Researcher: The target is an acylphosphatase from Synergistales.

Target sequence: MMPLKEAYVRVSGIVQGVGYRWQAIQKAESLGLKGWIRNRPDGDVDAILQGEETAVMDMIDWMRKGPPHAVVRNVSVQWSFPVNLFEDFRIRGY

Starting minibinder sequence: SERARRAAELAEKFNAMSDAELLEELRRRPRVKVEDLGNGIIRITLPKAEMEVYQDKDGRLIPLTGGFEVQDLRFGLPWIAMKEAEEAEEAAQ

Predicted structure:
Amino acid sequence: MMPLKEAYVRVSGIVQGVGYRWQAIQKAESLGLKGWIRNRPDGDVDAILQGEETAVMDMIDWMRKGPPHAVVRNVSVQWSFPVNLFEDFRIRGY
Amino acid sequence: SERARRAAELAEKFNAMSDAELLEELRRRPRVKVEDLGNGIIRITLPKAEMEVYQDKDGRLIPLTGGFEVQDLRFGLPWIAMKEAEEAEEAAQ
């Protein structure tokens, strides 16, 4: 049984208004990941990614690119110990 | 690919809609719940998101849930529409 991993990811750039979060839903579902993704008031996107370590890392790699119209300038990752289990991966508000 | 072409066509369609047309499109989608809460406030529940908006007298939608914009609904609809078609095909088999 592979241990559950969790990462908090913050993405800066031209990442809001370009369909970033909806494409992230598709990618996260394909990887079996749980958690959430949201737009921040400062223009960044942040997310919690919960799942198998390789899947989390693949998702982070995708997040460095984003959808075709995004311009990703920086991705920061903070690994954490999962305390609460998520049941799906969804877009949320702040 | 054919899937990517279909998604681009749907995106063009939904991006051309006014806010009022967009709301009526959302009401027609089986995977979307649109609840009129009174005083112009509408709750829109999508498969992977939920937001509340205010509809003004001109039909414009103003997001009430932080971190959401009306354009997010236009970005989500192609995905929702393609999921509907895929599930309808599976159910018909």

Modeller: All structures and binding outcomes here are computed predictions, unconfirmed by measurement.

Researcher: The first trial changes the binder's glycine 67 to valine, in a loop, and glycine 76 to phenylalanine, in helix 3. What happens?

Modeller: Predicted affinity falls sharply, so the starting design stays. Gly67's backbone hydrogen-bonds to target Arg21, and Gly76 grazes target Trp22. The variant has no reliable bound structure. Either larger side chain might crowd the interface.

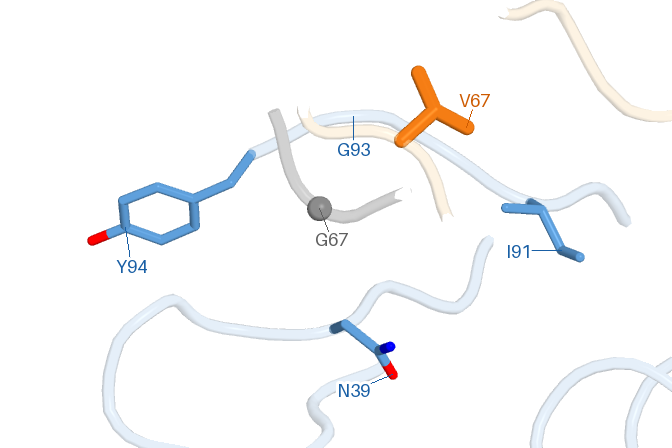
Glycine 67 to valine, with the old residue gray, the new one orange, and target Asn39, Ile91, Gly93 and Tyr94 blue. Only one of the repeated predictions is pictured each time, with dashes for its possible hydrogen bonds; the text follows the consensus of the predictions, so the two can differ.

Researcher: What about valine 53 to leucine, in strand 3?

Modeller: It scores above the start and becomes the best design so far. Neither residue keeps in contact with the target, so the contacts don't explain the gain. Leucine may improve packing within the binder.

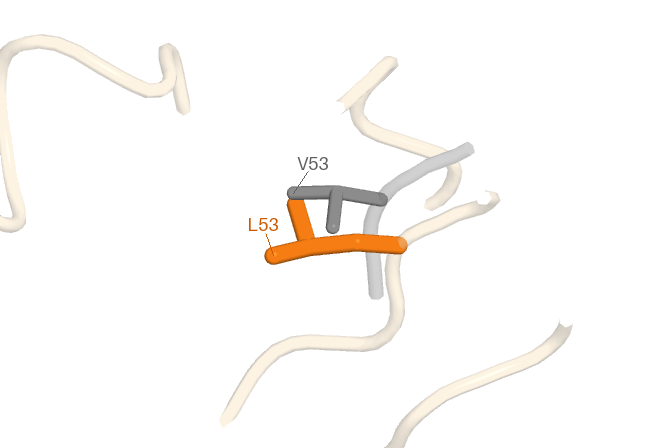
Valine 53 to leucine, with no target residue near enough to show.

Researcher: And proline 47 to glutamate with lysine 48 to phenylalanine, both in a loop?

Modeller: The pair is predicted to destabilize the complex. Backbone hydrogen bonds to target Arg90 and Ile91 survive, but Phe48 rests against target Glu29 where lysine formed a salt bridge, and Glu47 puts a like charge nearby. Binder positions 48, 49 and 79 also lose their packing against target Trp22. Both charge and fit plausibly suffer.

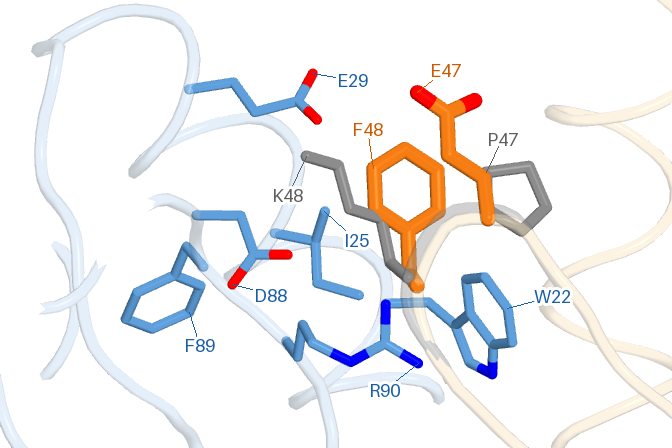
Lysine 48 to phenylalanine and proline 47 to glutamate, near target Trp22, Ile25, Glu29 and Arg90.

Researcher: How do the loop changes lysine 48 to isoleucine and glycine 66 to valine fare?

Modeller: They score below the best design so far. Both keep their backbone hydrogen bonds, but Ile48 lacks lysine's contact with target Ile25 and its salt bridge to Glu29, and binder Ala49 comes off target Trp22. The lost charge may matter, though Val66 could share the blame.

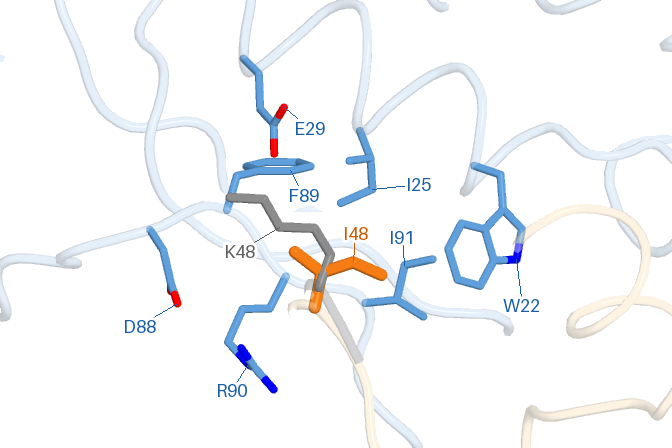
Lysine 48 to isoleucine, near target Trp22, Ile25, Glu29 and Ile91.

Researcher: In helix 3, what of phenylalanine 75 to glutamate with glycine 76 to leucine?

Modeller: Predicted affinity is lower. Phe75 covers the target's Gly17, Val18, Gly19 and Trp22, whereas glutamate reaches only Gly17. Leu76 meets Trp22, but binder Leu46 and Ala49 lose it, as does the backbone of Asp72. A flat ring probably suits that glycine-rich target loop better than a charged group.

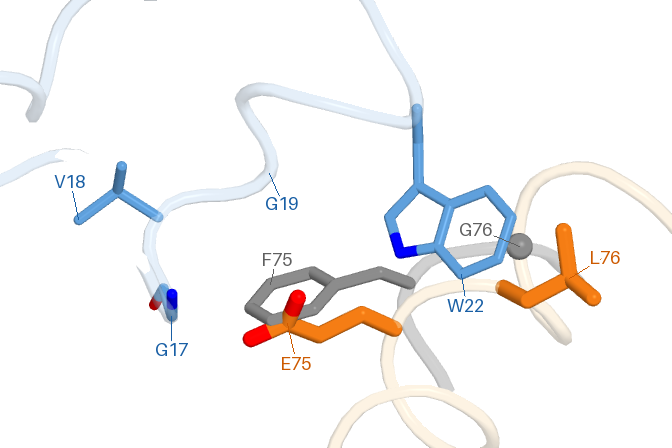
Phenylalanine 75 to glutamate and glycine 76 to leucine, with target Gly17, Val18, Gly19 and Trp22.

Researcher: Next is glutamate 25 to tyrosine, in the binder's helix 2, with tryptophan 79 to arginine, in helix 3.

Modeller: That is expected to hurt. Binder position 25 has no lasting target contact either way. Trp79 lies against target Trp22, Ile25 and Gln26, and arginine trades this for a salt bridge to Glu29. Binder Lys48 pairs with target Asp88 but leaves Trp22. The new salt bridges apparently don't repay the lost packing.

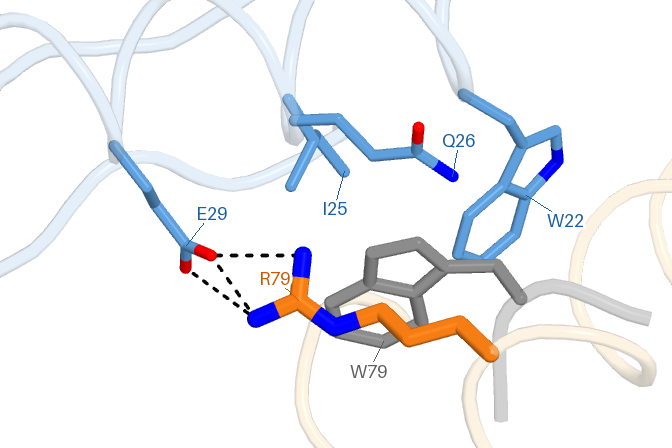
Tryptophan 79 to arginine, with target Trp22, Ile25, Gln26 and Glu29.

Researcher: What does glycine 67 to alanine do by itself?

Modeller: It is predicted to destabilize the complex severely. Glycine's backbone bonds to target Arg21, but with alanine the binder cannot be placed with confidence. Since only a methyl group is added, this loop position likely has no spare room or needs a backbone shape that favors glycine.

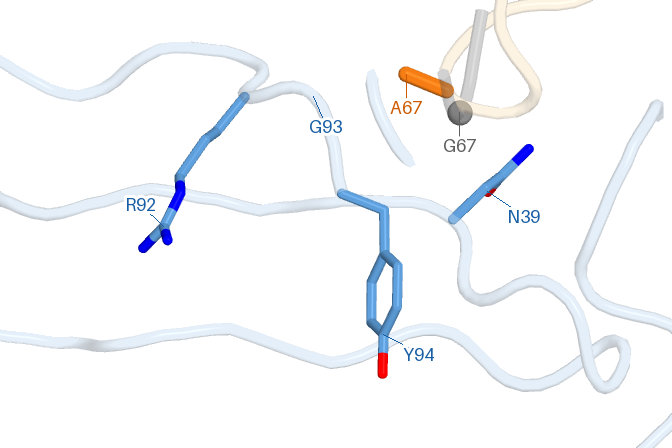
Glycine 67 to alanine, beside target Asn39, Arg92, Gly93 and Tyr94.

Researcher: And phenylalanine 75 to glutamate with lysine 83 to glutamine, also in helix 3?

Modeller: Predicted affinity falls. Glu75 hydrogen-bonds to the backbone of target Gly19, but its packing shrinks to Gly17. Gln83 gives up lysine's salt bridge to target Glu29, and binder Lys48 and Ala49 lose touch with Trp22. Either change could be responsible.

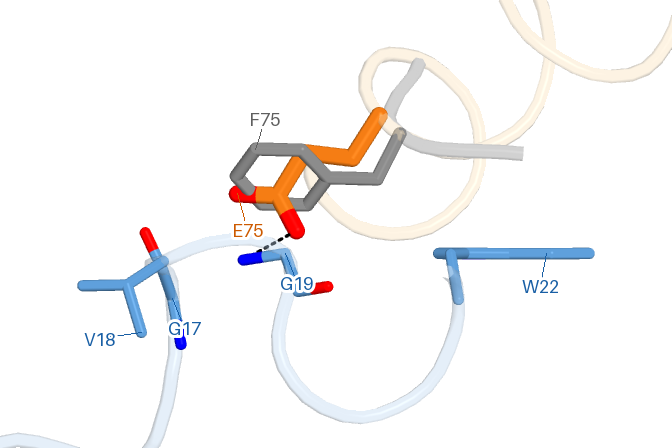
Phenylalanine 75 to glutamate, beside target Gly17, Val18, Gly19 and Trp22.

Researcher: How about glycine 67 to histidine?

Modeller: It scores far below the best design so far. As with alanine, no dependable bound arrangement emerges, which suggests that the loop cannot carry a side chain here and still present its backbone to target Arg21.

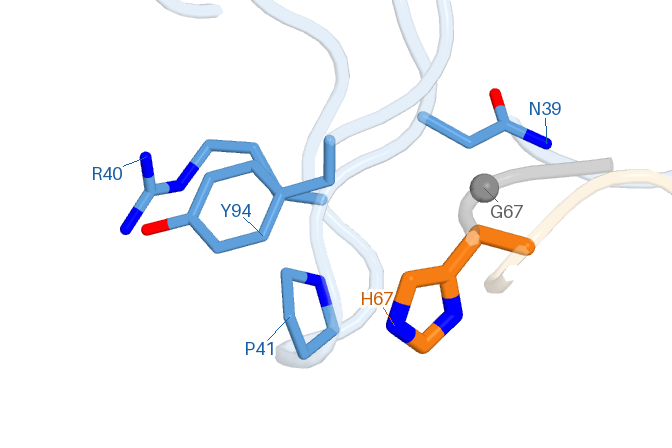
Glycine 67 to histidine, with target Asn39, Arg40, Pro41 and Tyr94.

Researcher: What follows from alanine 49 to glutamine, in strand 3?

Modeller: Predicted affinity is much lower. Alanine sits against target Trp22. Glutamine keeps that contact, hydrogen-bonds to the same residue and reaches target Ile91, yet binder Leu46 loses Trp22. The longer polar side chain may disrupt a snug hydrophobic fit.

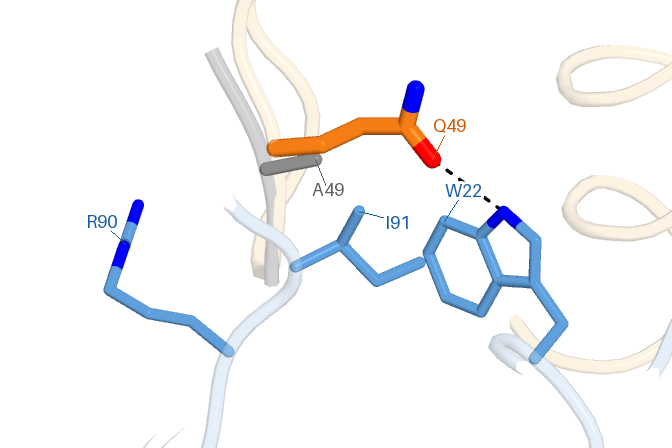
Alanine 49 to glutamine, with target Trp22, Arg90 and Ile91.

Researcher: And alanine 49 to isoleucine together with phenylalanine 75 to tyrosine?

Modeller: They are expected to hurt badly. Ile49 still touches target Trp22, but binder Leu46 again loses it. Tyr75 hydrogen-bonds to the backbone of target Gly17 while losing Val18, and binder Lys48 gains a bond to the backbone of target Phe89. Crowding at 49 would fit both replacements there, though tyrosine may contribute.

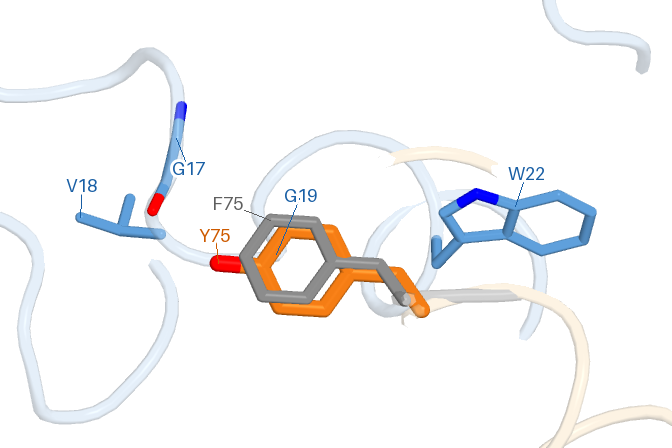
Phenylalanine 75 to tyrosine, with target Gly17, Val18, Gly19 and Trp22.

Researcher: What about glycine 66 to glutamine?

Modeller: Predicted affinity is about unchanged, and glycine stays. Glutamine preserves the backbone hydrogen bond with target Tyr94 and also leans against that residue. There seems to be room for a side chain, without clear benefit from this contact.

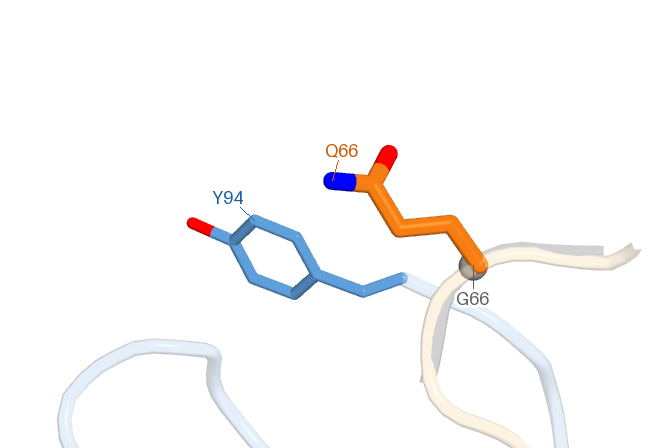
Glycine 66 to glutamine, beside target Tyr94.

Researcher: In helix 3, how does aspartate 72 to methionine fare with phenylalanine 75 to tryptophan?

Modeller: Predicted affinity falls steeply. Asp72 forms a salt bridge with target Arg21 and a backbone hydrogen bond to Trp22, while Phe75 covers the target's glycine-rich loop. The variant gives no trustworthy complex to inspect, so lost charge and excess bulk are both possible causes.

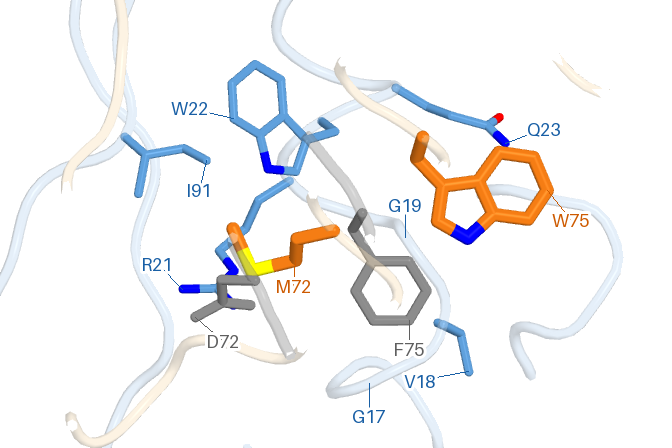
Phenylalanine 75 to tryptophan and aspartate 72 to methionine, near target Gly17, Val18, Gly19, Arg21 and Trp22.

Researcher: Next is glycine 76 to alanine with tryptophan 79 to methionine.

Modeller: The pair is predicted to stabilize the complex, and both join Leu53 in the best design so far. Ala76 settles against target Trp22, which glycine only brushed, and Met79 keeps target Trp22 and Gln26 while losing Ile25. Binder Asp72 now packs against Trp22 and hydrogen-bonds to it by side chain instead of backbone. Binder Lys48 and Ala49 leave Trp22, and Lys48 pairs with target Asp88. A methyl group and a flexible nonpolar neighbor may fit the ring better, but neither can be credited alone.

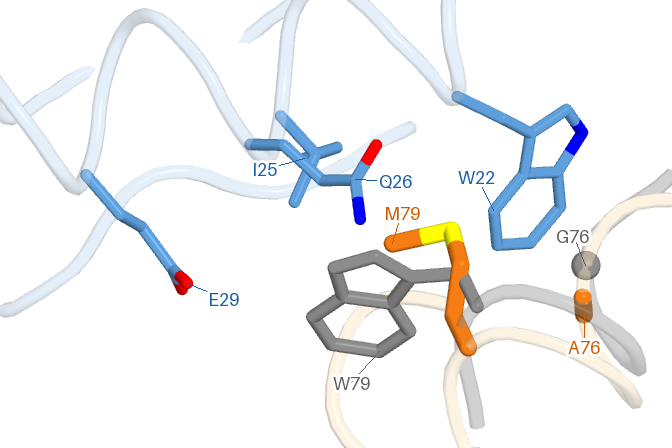
Tryptophan 79 to methionine and glycine 76 to alanine, with target Trp22, Ile25, Gln26 and Glu29.

Researcher: What of glycine 66 to lysine, with glutamine 71 to asparagine in helix 3?

Modeller: Predicted affinity rises, and both are carried forward. Lys66 keeps the backbone bond to target Tyr94 and adds packing there, while binder position 71 makes no consistent target contact before or after. Gln66 packed similarly without benefit, so these contacts don't explain the gain. Lysine's charge or an effect of Asn71 on the helix might.

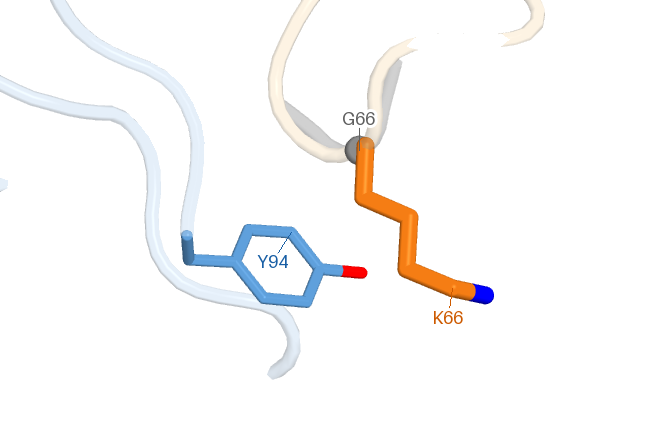
Glycine 66 to lysine, beside target Tyr94.

Researcher: And glycine 67 to aspartate with phenylalanine 75 to histidine?

Modeller: That scores far below the best design so far, with no reliable placement on the target. Losing the glycine that bonds to target Arg21 is probably enough, given the alanine and histidine trials at 67. The effect of a more polar ring at 75 cannot be separated out.

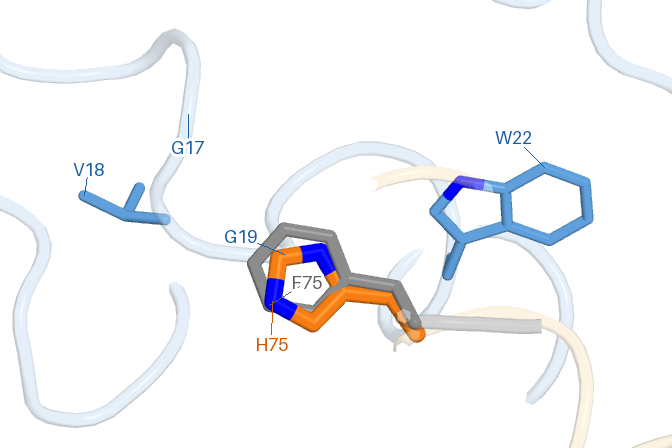
Phenylalanine 75 to histidine, with target Gly17, Val18, Gly19 and Trp22.

Researcher: What does methionine 79 to lysine do?

Modeller: It is predicted to destabilize the complex greatly. Lysine retains target Gln26 but loses Trp22, and binder Lys66 stops packing against target Tyr94. As with arginine, a charged side chain seems a poor substitute for nonpolar cover over Trp22.

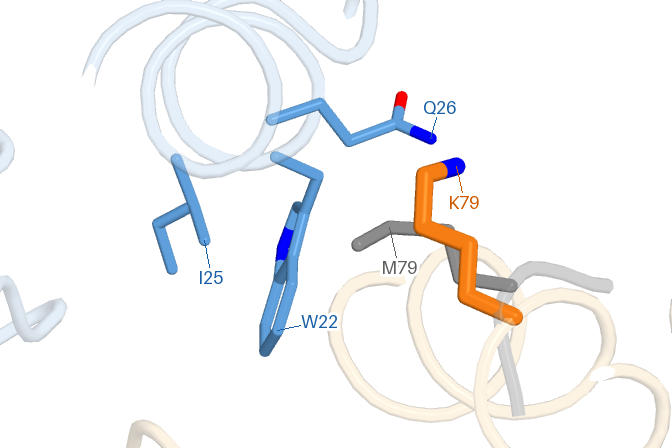
Methionine 79 to lysine, with target Trp22, Ile25 and Gln26.

Researcher: How about leucine 46 to phenylalanine, in strand 2?

Modeller: Predicted affinity is higher, and the change is kept. Phenylalanine lies against target Trp22 as leucine did, and binder Ala49 regains its contact there. The aromatic ring may fill the space around the tryptophan more fully.

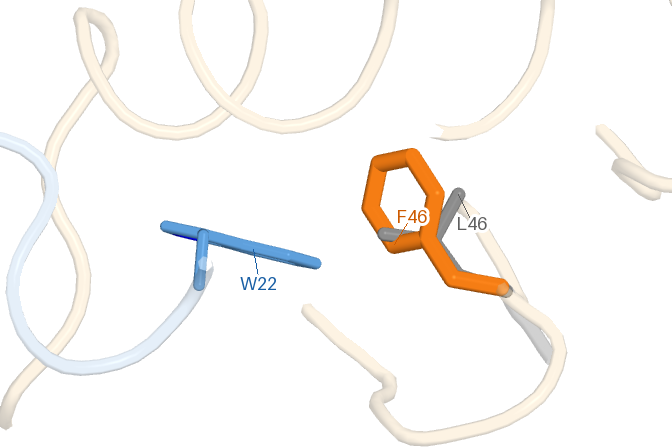
Leucine 46 to phenylalanine, beside target Trp22.

Researcher: Which design is best overall?

Modeller: The one carrying Phe46, Leu53, Lys66, Asn71, Ala76 and Met79, whose predicted affinity is far higher than the start's and whose interface is modelled with confidence.

Final sequence: SERARRAAELAEKFNAMSDAELLEELRRRPRVKVEDLGNGIIRITFPKAEMELYQDKDGRLIPLTKGFEVNDLRFALPMIAMKEAEEAEEAAQ

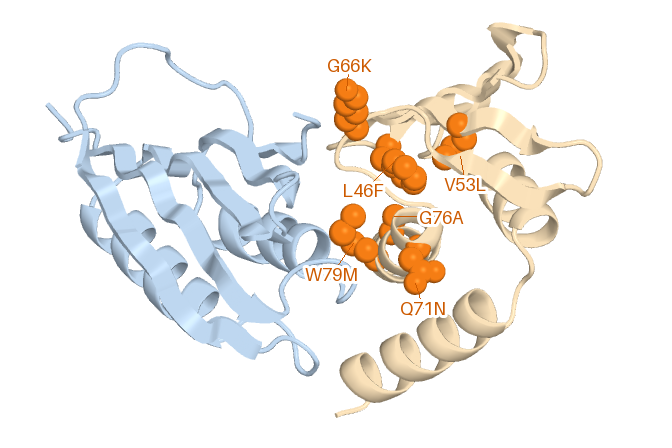
The final complex, with the target pale blue, the binder pale orange and side chains that differ from the start as orange spheres.

Researcher: So what does this target want from a binder?

Modeller: The predictions favor a close, largely nonpolar fit around target Trp22, built from the binder's phenylalanine at 46, small alanines at 49 and 76, and methionine at 79. Binder Phe75 extends that cover over target Gly17 to Gly19. Every replacement for it scores lower, though always alongside another change.

Along the target's Arg90 to Tyr94, the favored design makes backbone hydrogen bonds from binder positions 47, 48 and 66, with packing from Phe68 and Lys66. It keeps Gly67 and a negative Asp72 for target Arg21, and a positive Lys48 for target Asp88.

Above all, the predictions favor leaving binder position 67 without a side chain, and avoiding bulk at 49 and positive charge at 79. They also weigh against new hydrogen bonds or salt bridges that come with poorer overall packing around target Trp22.